# Mutating a minibinder against an SRPBCC family protein

The target is an SRPBCC family protein from Alphaproteobacteria.

Target sequence: MMVSITKKVAVSDGWAAWQAAYDFGNAHHAFAGVLADCTLEDDVRMVTFTNGMVVKERLIGIDEGRRRIAYAVIDGPFAHHNASFQIRDNGVGGGVMIWTCDILPDEASAMVEPLMQAGIEAFARNLEAVT

Starting minibinder sequence: NNEEDDDGLTPEEKAAKVAAVKKVLVDALGVPEEEAERELAEATKPNPAADKYEGMNPFDARLALLVFRVYPRRKQ

Predicted complex (target, then binder):
């Protein structure tokens, strides 16, 4: 059974949010406090969490016109994983960051959902600190 | 039960999370059921080094760490 998880957070500067998400090889800046390190080789980033957990994520694609970036975890316990960040404009200079993840098996959501919640909160917090 | 390092999860919530992660270990990663039960019992104990993940309930962090540590070993 598949599950889809969506997390959203308001951002006061939509362009800055997109630049942070677009910078695929430097996720440890946007997610400081959750990620301790990020390295990029070709289209795969290796992110290291502050607790020592290591995850590899492949860039799938960037749609600059829609401000959407898609990626997949490639070394996790998933039969399937894809995820995206998208910044939607709120019409007044800010926006909403929308983080969606689709996974198999659905039981993995017990671990993925808390990680996404912590990540989106860190993203918003770190964005406000630089804008 | 009043374990101080179980930040706000009910026994029912913890049991549901353990059951879901056990199913991942057994069904997706091929861990024998008795081994999965032992690993979960050990991994859910408080561990100050593993509990340093900011912004996440320590119980959730312990479960995630277990799965990502087991995955590379089972694939090799």
């Amino acid at each position: 059974m598949m599950v889809s998880i969506t997390k959203k957070v308001a951002v006061s500067d939509g362009w800055a949010a997109w630049q942070a998400a677009y910078d695929f090889g430097n996720a440890h800046h946007a997610f400081a406090g959750v990620l301790a390190d990020c390295t990029l080789e070709d289209d795969v980033r290796m992110v290291t969490f502050t607790n020592g957990m290591v995850v590899k994520e492949r860039l799938i694609g960037i749609d600059e016109g829609r401000r959407r970036i898609a990626y997949a975890v490639i070394d996790g316990p998933f039969a399937h994983h894809n995820a995206s960040f998208q910044i939607r404009d709120n019409g007044v200079g800010g926006g909403v960051m929308i983080w969606t993840c689709d996974i198999l098996p659905d039981e993995a959501s017990a671990m993925v959902e808390p990680l996404m919640q912590a990540g989106i909160e860190a993203f918003a917090r770190n964005l406000e600190a630089v804008t | 039960n009043n374990e101080e390092d179980d930040d706000g999860l009910t026994p029912e919530e913890k049991a549901a999370k353990v059951a879901a992660v056990k199913k991942v270990l057994v069904d997706a990663l091929g861990v024998p059921e008795e081994e999965a039960e032992r690993e979960l019992a050990e991994a859910t104990k408080p561990n100050p080094a593993a509990d340093k993940y900011e912004g996440m309930n320590p119980f959730d962090a312990r479960l995630a760490l277990l799965v990502f540590r087991v995955y590379p070993r089972r694939k090799q």

All structures and binding outcomes here are computed predictions, and none has been tested by experiment.

## A20Y

The A20Y design is predicted to bind far more weakly than its parent, the starting sequence. A20 sits in the binder's first helix and rests against target E107. With tyrosine there, the binder can no longer be placed reliably on the target. A rigid aromatic ring may fit poorly where a methyl group sat.

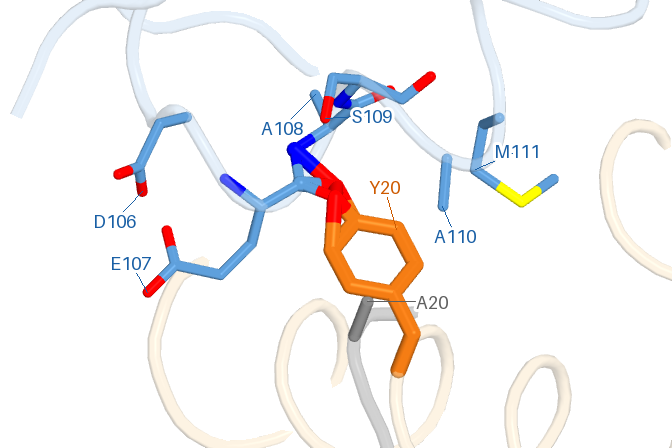
A20Y beside target residues D106 to M111, with the old side chain in gray, the new one in orange and the target's residues in blue. Dashes in these pictures mark polar contacts in a single prediction; the description keeps to bonds found in a majority of the models.

## D60W

With D60W, predicted binding deteriorates. In the parent sequence, D60 of the binder's third helix lies against target P114. Tryptophan can stack well on proline, but this design has no dependable bound structure. Either the added bulk or the loss of the aspartate could be responsible.

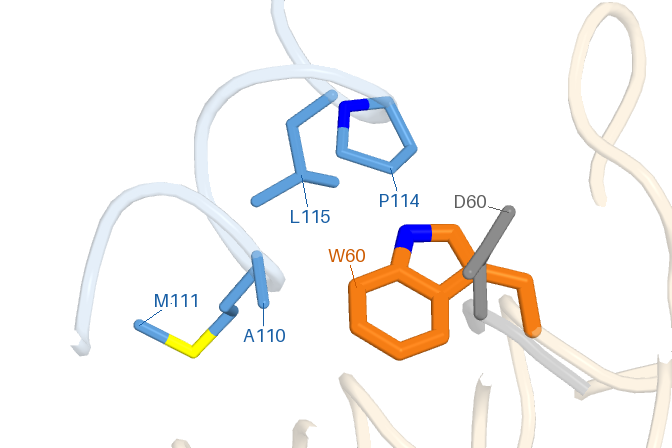
D60W with target A110, M111, P114 and L115.

## L65M

Relative to the parent sequence, L65M leaves predicted binding about unchanged. The leucine, in the binder's third helix, touches target M53, whereas the methionine meets target N51. Elsewhere, binder Y53 loses target V34 and F49, and binder M56 loses target P114. The position seems to tolerate a more flexible hydrophobic side chain, but with no gain, L65 stays.

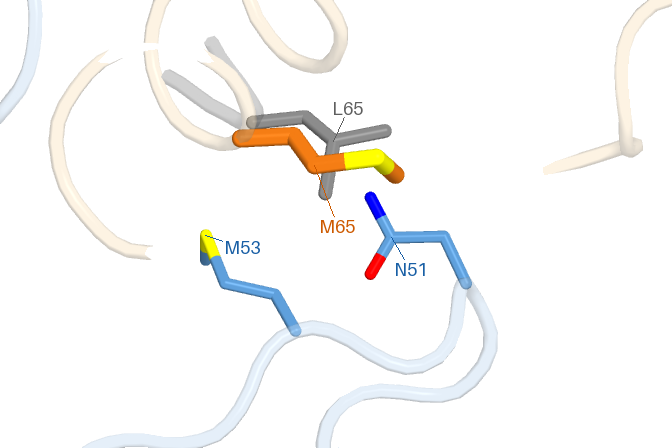
L65M with target N51 and M53.

## A64M

For this binder, A64M severely hinders predicted binding. A64, also in the third helix, presses its methyl group against target M111. The methionine version yields no trustworthy complex. Hydrophobic chemistry should suit this neighbor, so the likelier problem is too little room for a long side chain.

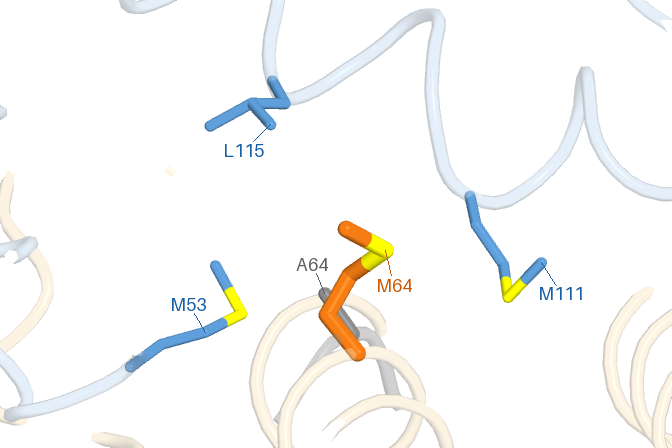
A64M with target M53, M111 and L115.

## A64Y

The A64Y variant is also expected to be a much weaker binder than the parent sequence. Tyrosine replaces alanine's compact contact with target M111, and the binding arrangement again becomes uncertain. Since both a flexible chain and a flat ring fare badly, size looks like the shared difficulty.

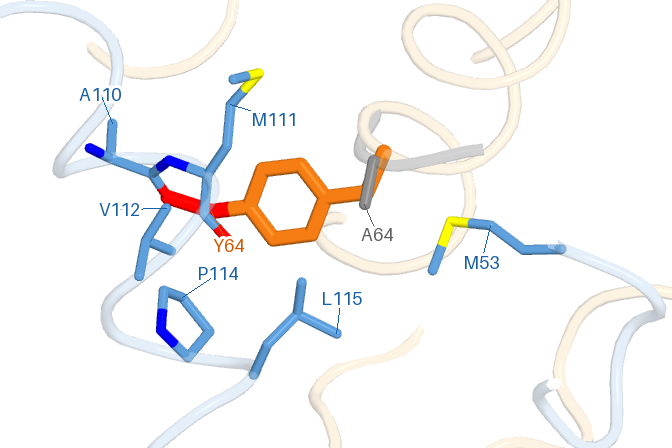
A64Y among target residues including M53, M111 and L115.

## D27K

Computed binding improves with D27K. D27, in the binder's first helix, has no lasting contact with the target, while K27 forms a salt bridge with target E107. Reversing the charge plausibly replaces repulsion between nearby acids with attraction.

Other contacts shift too. Binder A20 loses its packing with target E107, binder Y53 gives up target V34 and F49, and binder M56 picks up both along with target N51. This design becomes the parent sequence.

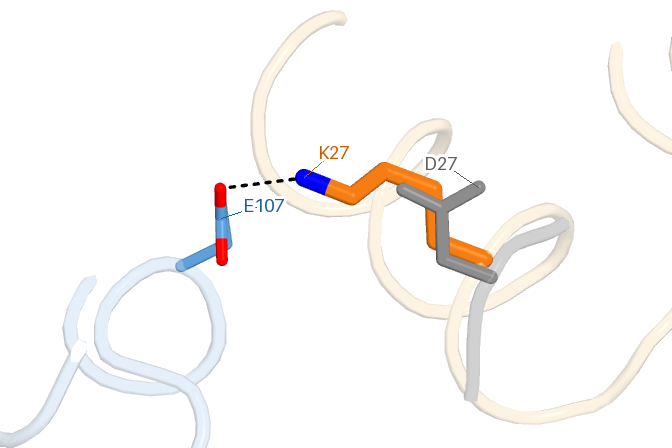
D27K with target E107.

## L29K

Against the new parent sequence, L29K lowers predicted binding. L29, in the binder's first helix, leans on target P77, and lysine keeps that contact. Binder V21 now reaches target M111, while binder Y53 regains target V34 and F49 as binder M56 loses them and target N51. A proline ring offers nothing to pair with a positive charge, so leucine is probably the better match.

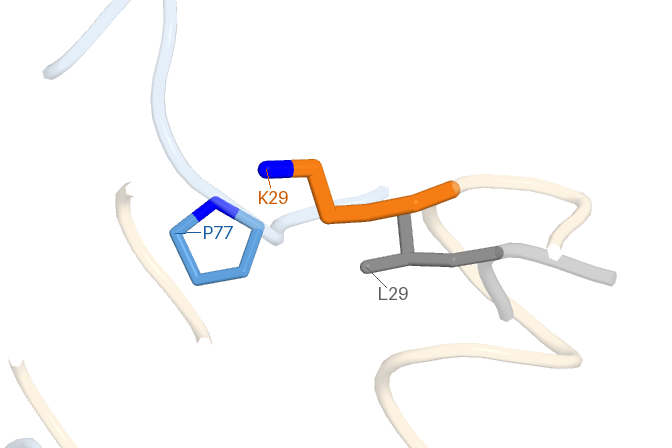
L29K with target P77.

## L29F

L29F also hurts predicted binding. Phenylalanine still touches target P77, but binder V24 no longer does, and binder M56 trades target V34 and F49 for target L115. Hydrophobicity alone is evidently not enough at position 29. Leucine's size and shape may matter, so it stays.

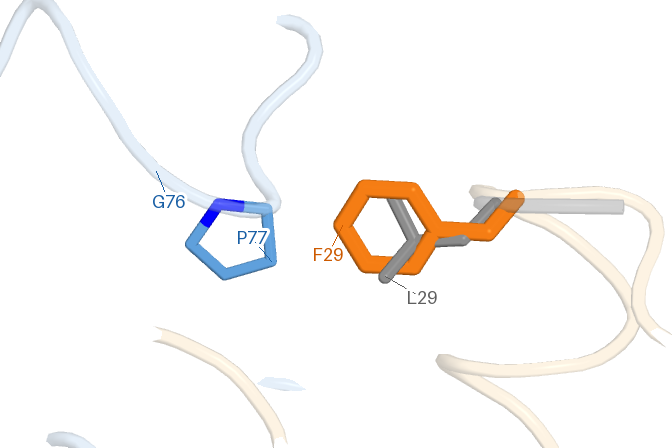
L29F with target G76 and P77.

## M56I

The M56I design is modelled as a stronger binder than the parent sequence. This residue lies in the binder loop before the third helix, where methionine contacts target V34, F49 and N51. Isoleucine keeps V34 and F49 and exchanges polar N51 for hydrophobic L115.

A branched, less flexible side chain may settle more readily into this nonpolar patch. Although binder V24 loses target P77 and binder F68 loses target G76, the net effect is favorable, and I56 joins K27 in the parent sequence.

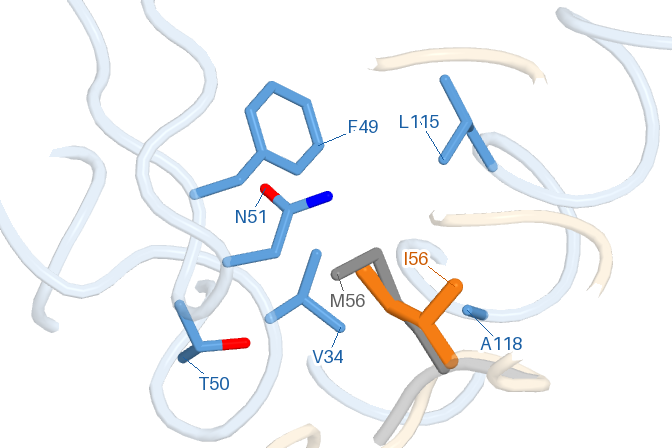
M56I among target residues including V34, F49, N51 and L115.

## A64L

With A64L, predicted binding falls sharply. In the current parent sequence, binder A64 nestles against target M53 and M111. Leucine leaves the complex without a reliable structure, as methionine and tyrosine did. The likely reading is that this face of the helix lies too close to the target to accept a large side chain.

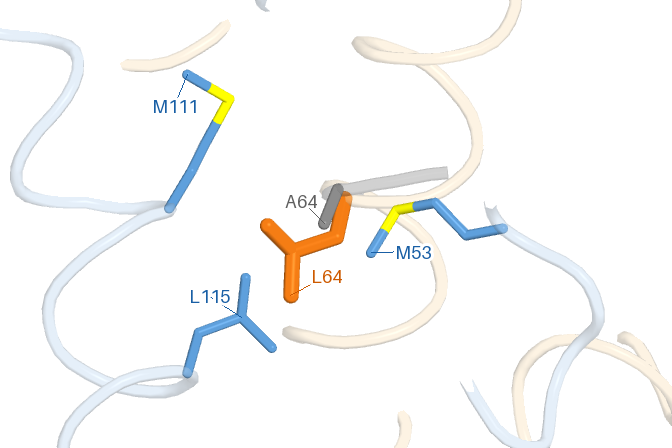
A64L with target M53, M111 and L115.

## F68L

Relative to the parent sequence, F68L is computed to bind far more weakly. F68 projects from the binder's third helix into a hydrophobic cluster of target M53, V55, P77, F78 and M111. With leucine, the binder's position on the target becomes uncertain. The shorter, branched side chain may be unable to fill the space as the ring does.

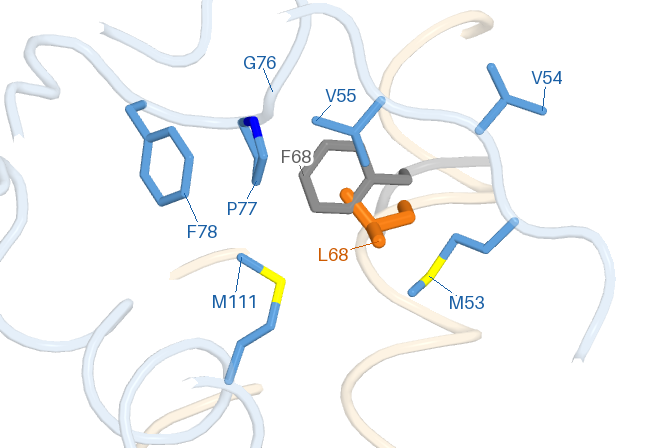
F68L among target residues including M53, V55, P77, F78 and M111.

## P72A

For this binder, P72A helps predicted binding. Neither proline nor alanine at this third-helix position makes a persistent target contact. However, neighboring binder Y71 gains a hydrogen bond to target D75, while binder I56 loses target L115.

The benefit is probably indirect. Proline lacks the backbone NH used in helical hydrogen bonding, so alanine may let the helix position Y71 better. A72 is carried forward with K27 and I56.

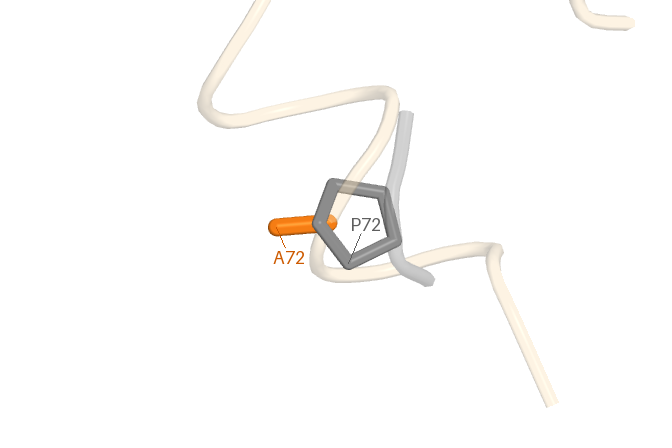
P72A on the binder, with no target residue close enough to be drawn.

## A64G

The A64G variant is predicted to be a weaker binder than the parent sequence. Binder A64 now fits against target M53, M111 and L115, whereas glycine only grazes the two methionines. Removing the methyl group probably leaves a gap, and glycine also tends to destabilize helices. The penalty is milder than for the larger residues, but alanine remains the best fit tried.

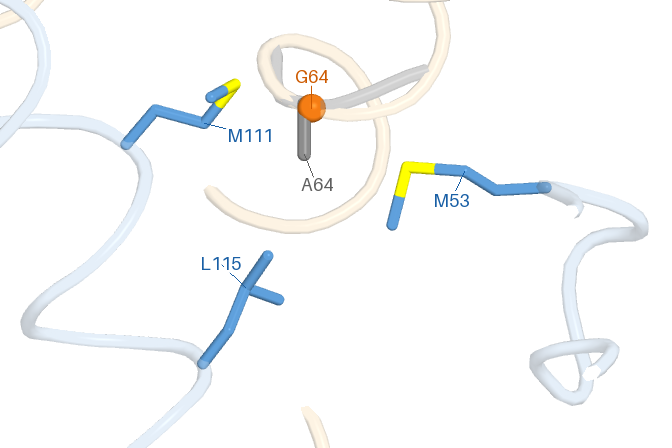
A64G with target M53, M111 and L115.

## A20H

Modelled binding deteriorates greatly with A20H. In this parent sequence, binder A20 only brushes target E107 and A110, which might suggest spare room. Yet histidine, like tyrosine, gives no credible bound arrangement. Both carry rigid rings with polar groups, which may be hard to accommodate against this target helix.

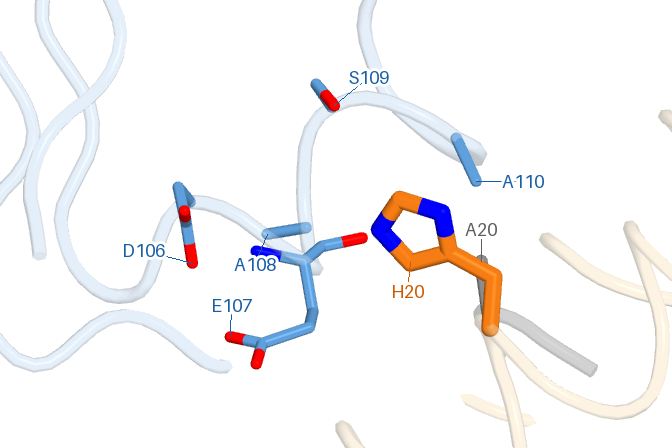
A20H beside target residues D106 to A110.

## F68M

Compared with the parent sequence, F68M leaves predicted binding roughly where it was. Methionine keeps phenylalanine's contacts with target M53, P77 and M111 but misses V55 and F78. An aromatic ring therefore seems dispensable, perhaps because a long, flexible chain can adapt to the cluster. With no improvement, the binder keeps F68.

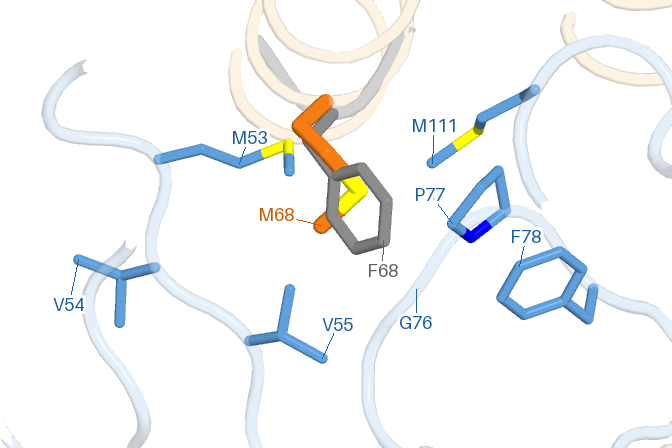
F68M among target residues including M53, V55, P77, F78 and M111.

## F68L with A72 in place

On the parent sequence that now carries A72, F68L hinders predicted binding, though less severely than before. Leucine touches target M53, P77 and M111 and lacks phenylalanine's contacts with V55 and F78. Binder I56 regains target L115 as binder A64 loses it.

Methionine meets the same target residues without a penalty, so those contacts alone do not explain the decline. Leucine's branched shape may simply fit less well.

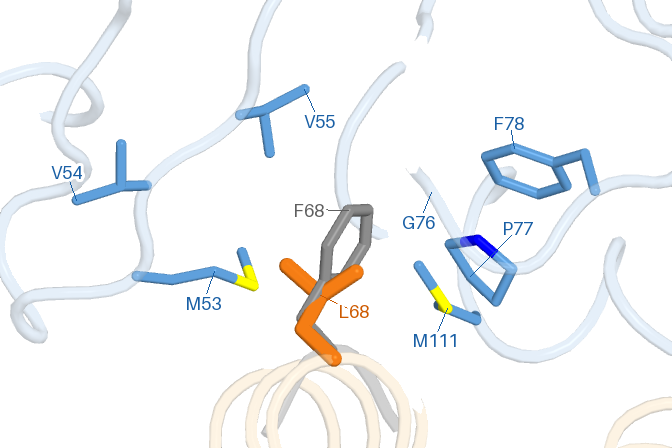
F68L in the A72 background, among target residues including M53, P77 and M111.

## K17F

The K17F design is expected to bind far more weakly than the parent sequence. K17, in the binder's first helix, only skims target A110 and P114, while phenylalanine sits firmly against target A110 and M111. The contacts do not account for the loss, and they show that closer hydrophobic packing need not make a better design.

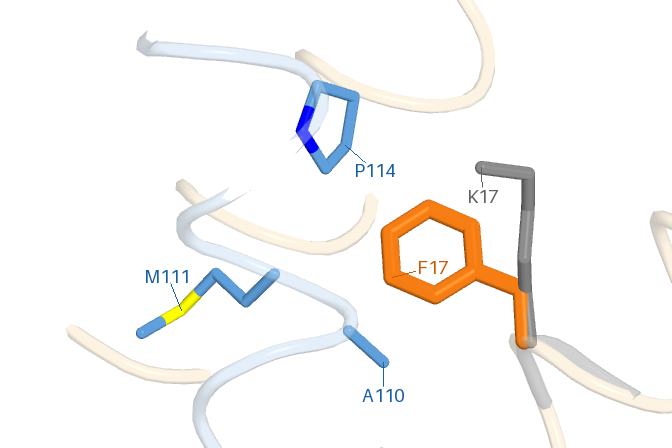
K17F with target A110, M111 and P114.

## A20L

With A20L, predicted binding holds about steady. Leucine turns binder A20's faint contacts with target E107 and A110 into real packing, without a clear benefit, so the mutation is not kept. Its tolerance suggests that tyrosine and histidine suffer from ring shape or polarity, beyond simply being larger than alanine.

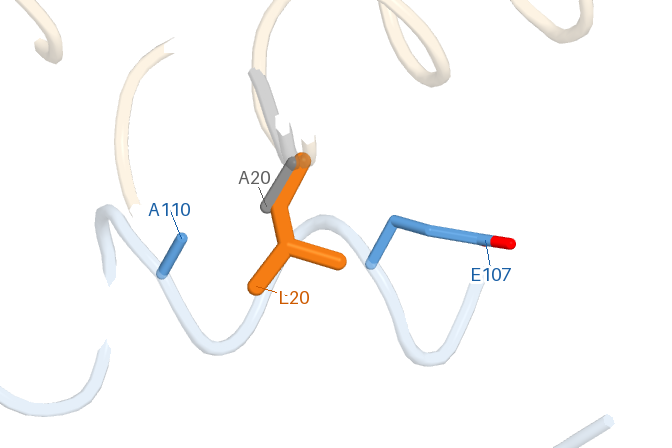
A20L with target E107 and A110.

## The final design

The best design combines D27K, M56I and P72A. It is predicted to bind far better than the starting sequence, and its interface is modelled with confidence.

Final sequence: NNEEDDDGLTPEEKAAKVAAVKKVLVKALGVPEEEAERELAEATKPNPAADKYEGINPFDARLALLVFRVYARRKQ

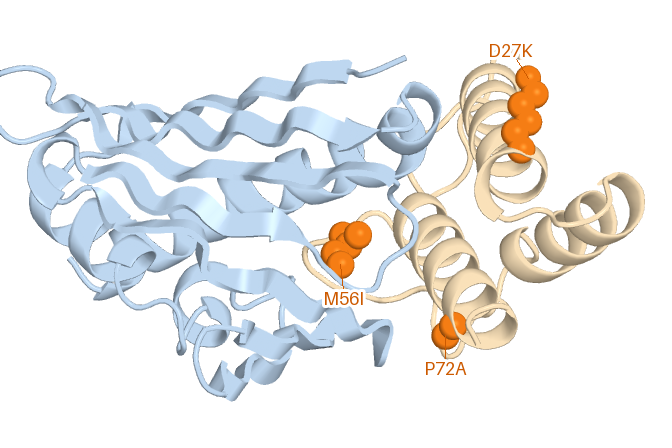
The whole final complex, with the target in pale blue, the binder in pale orange and the side chains that differ from the start as orange spheres.

## What this target wants from a binder

The predictions favor an interface centered on the binder's third helix. Position 64 needs a small side chain, with alanine fitting against target M53, M111 and L115. Position 68 suits phenylalanine or methionine in the hydrophobic cluster around target M53, P77 and M111. Alongside, binder L65 meets target M53, with methionine also tolerated at 65, and binder V67 meets target P77 and M111.

Polar contacts flank this core. The backbone of binder A61 hydrogen-bonds to target N51, while target D75 takes a hydrogen bond from binder Y71 and a salt bridge from binder K75. Alanine is favored over proline at binder position 72, probably for its effect on the helix.

In the binder's loop, isoleucine is favored at 56, resting on target V34, while Y53 meets target N51. In the first helix, L29 covers target P77, and K23 and V24 lie against target E107. Lysine is preferred to aspartate at 27, near this acidic residue, although its salt bridge is not among the final model's steady contacts.

On the binder, the predictions argue against large residues or glycine at 64, leucine at 68, tyrosine or histidine at 20, lysine or phenylalanine at 29, phenylalanine at 17 and tryptophan at 60. Every aromatic side chain introduced lowers predicted binding, so the models favor a close fit and well-placed charge over added bulk.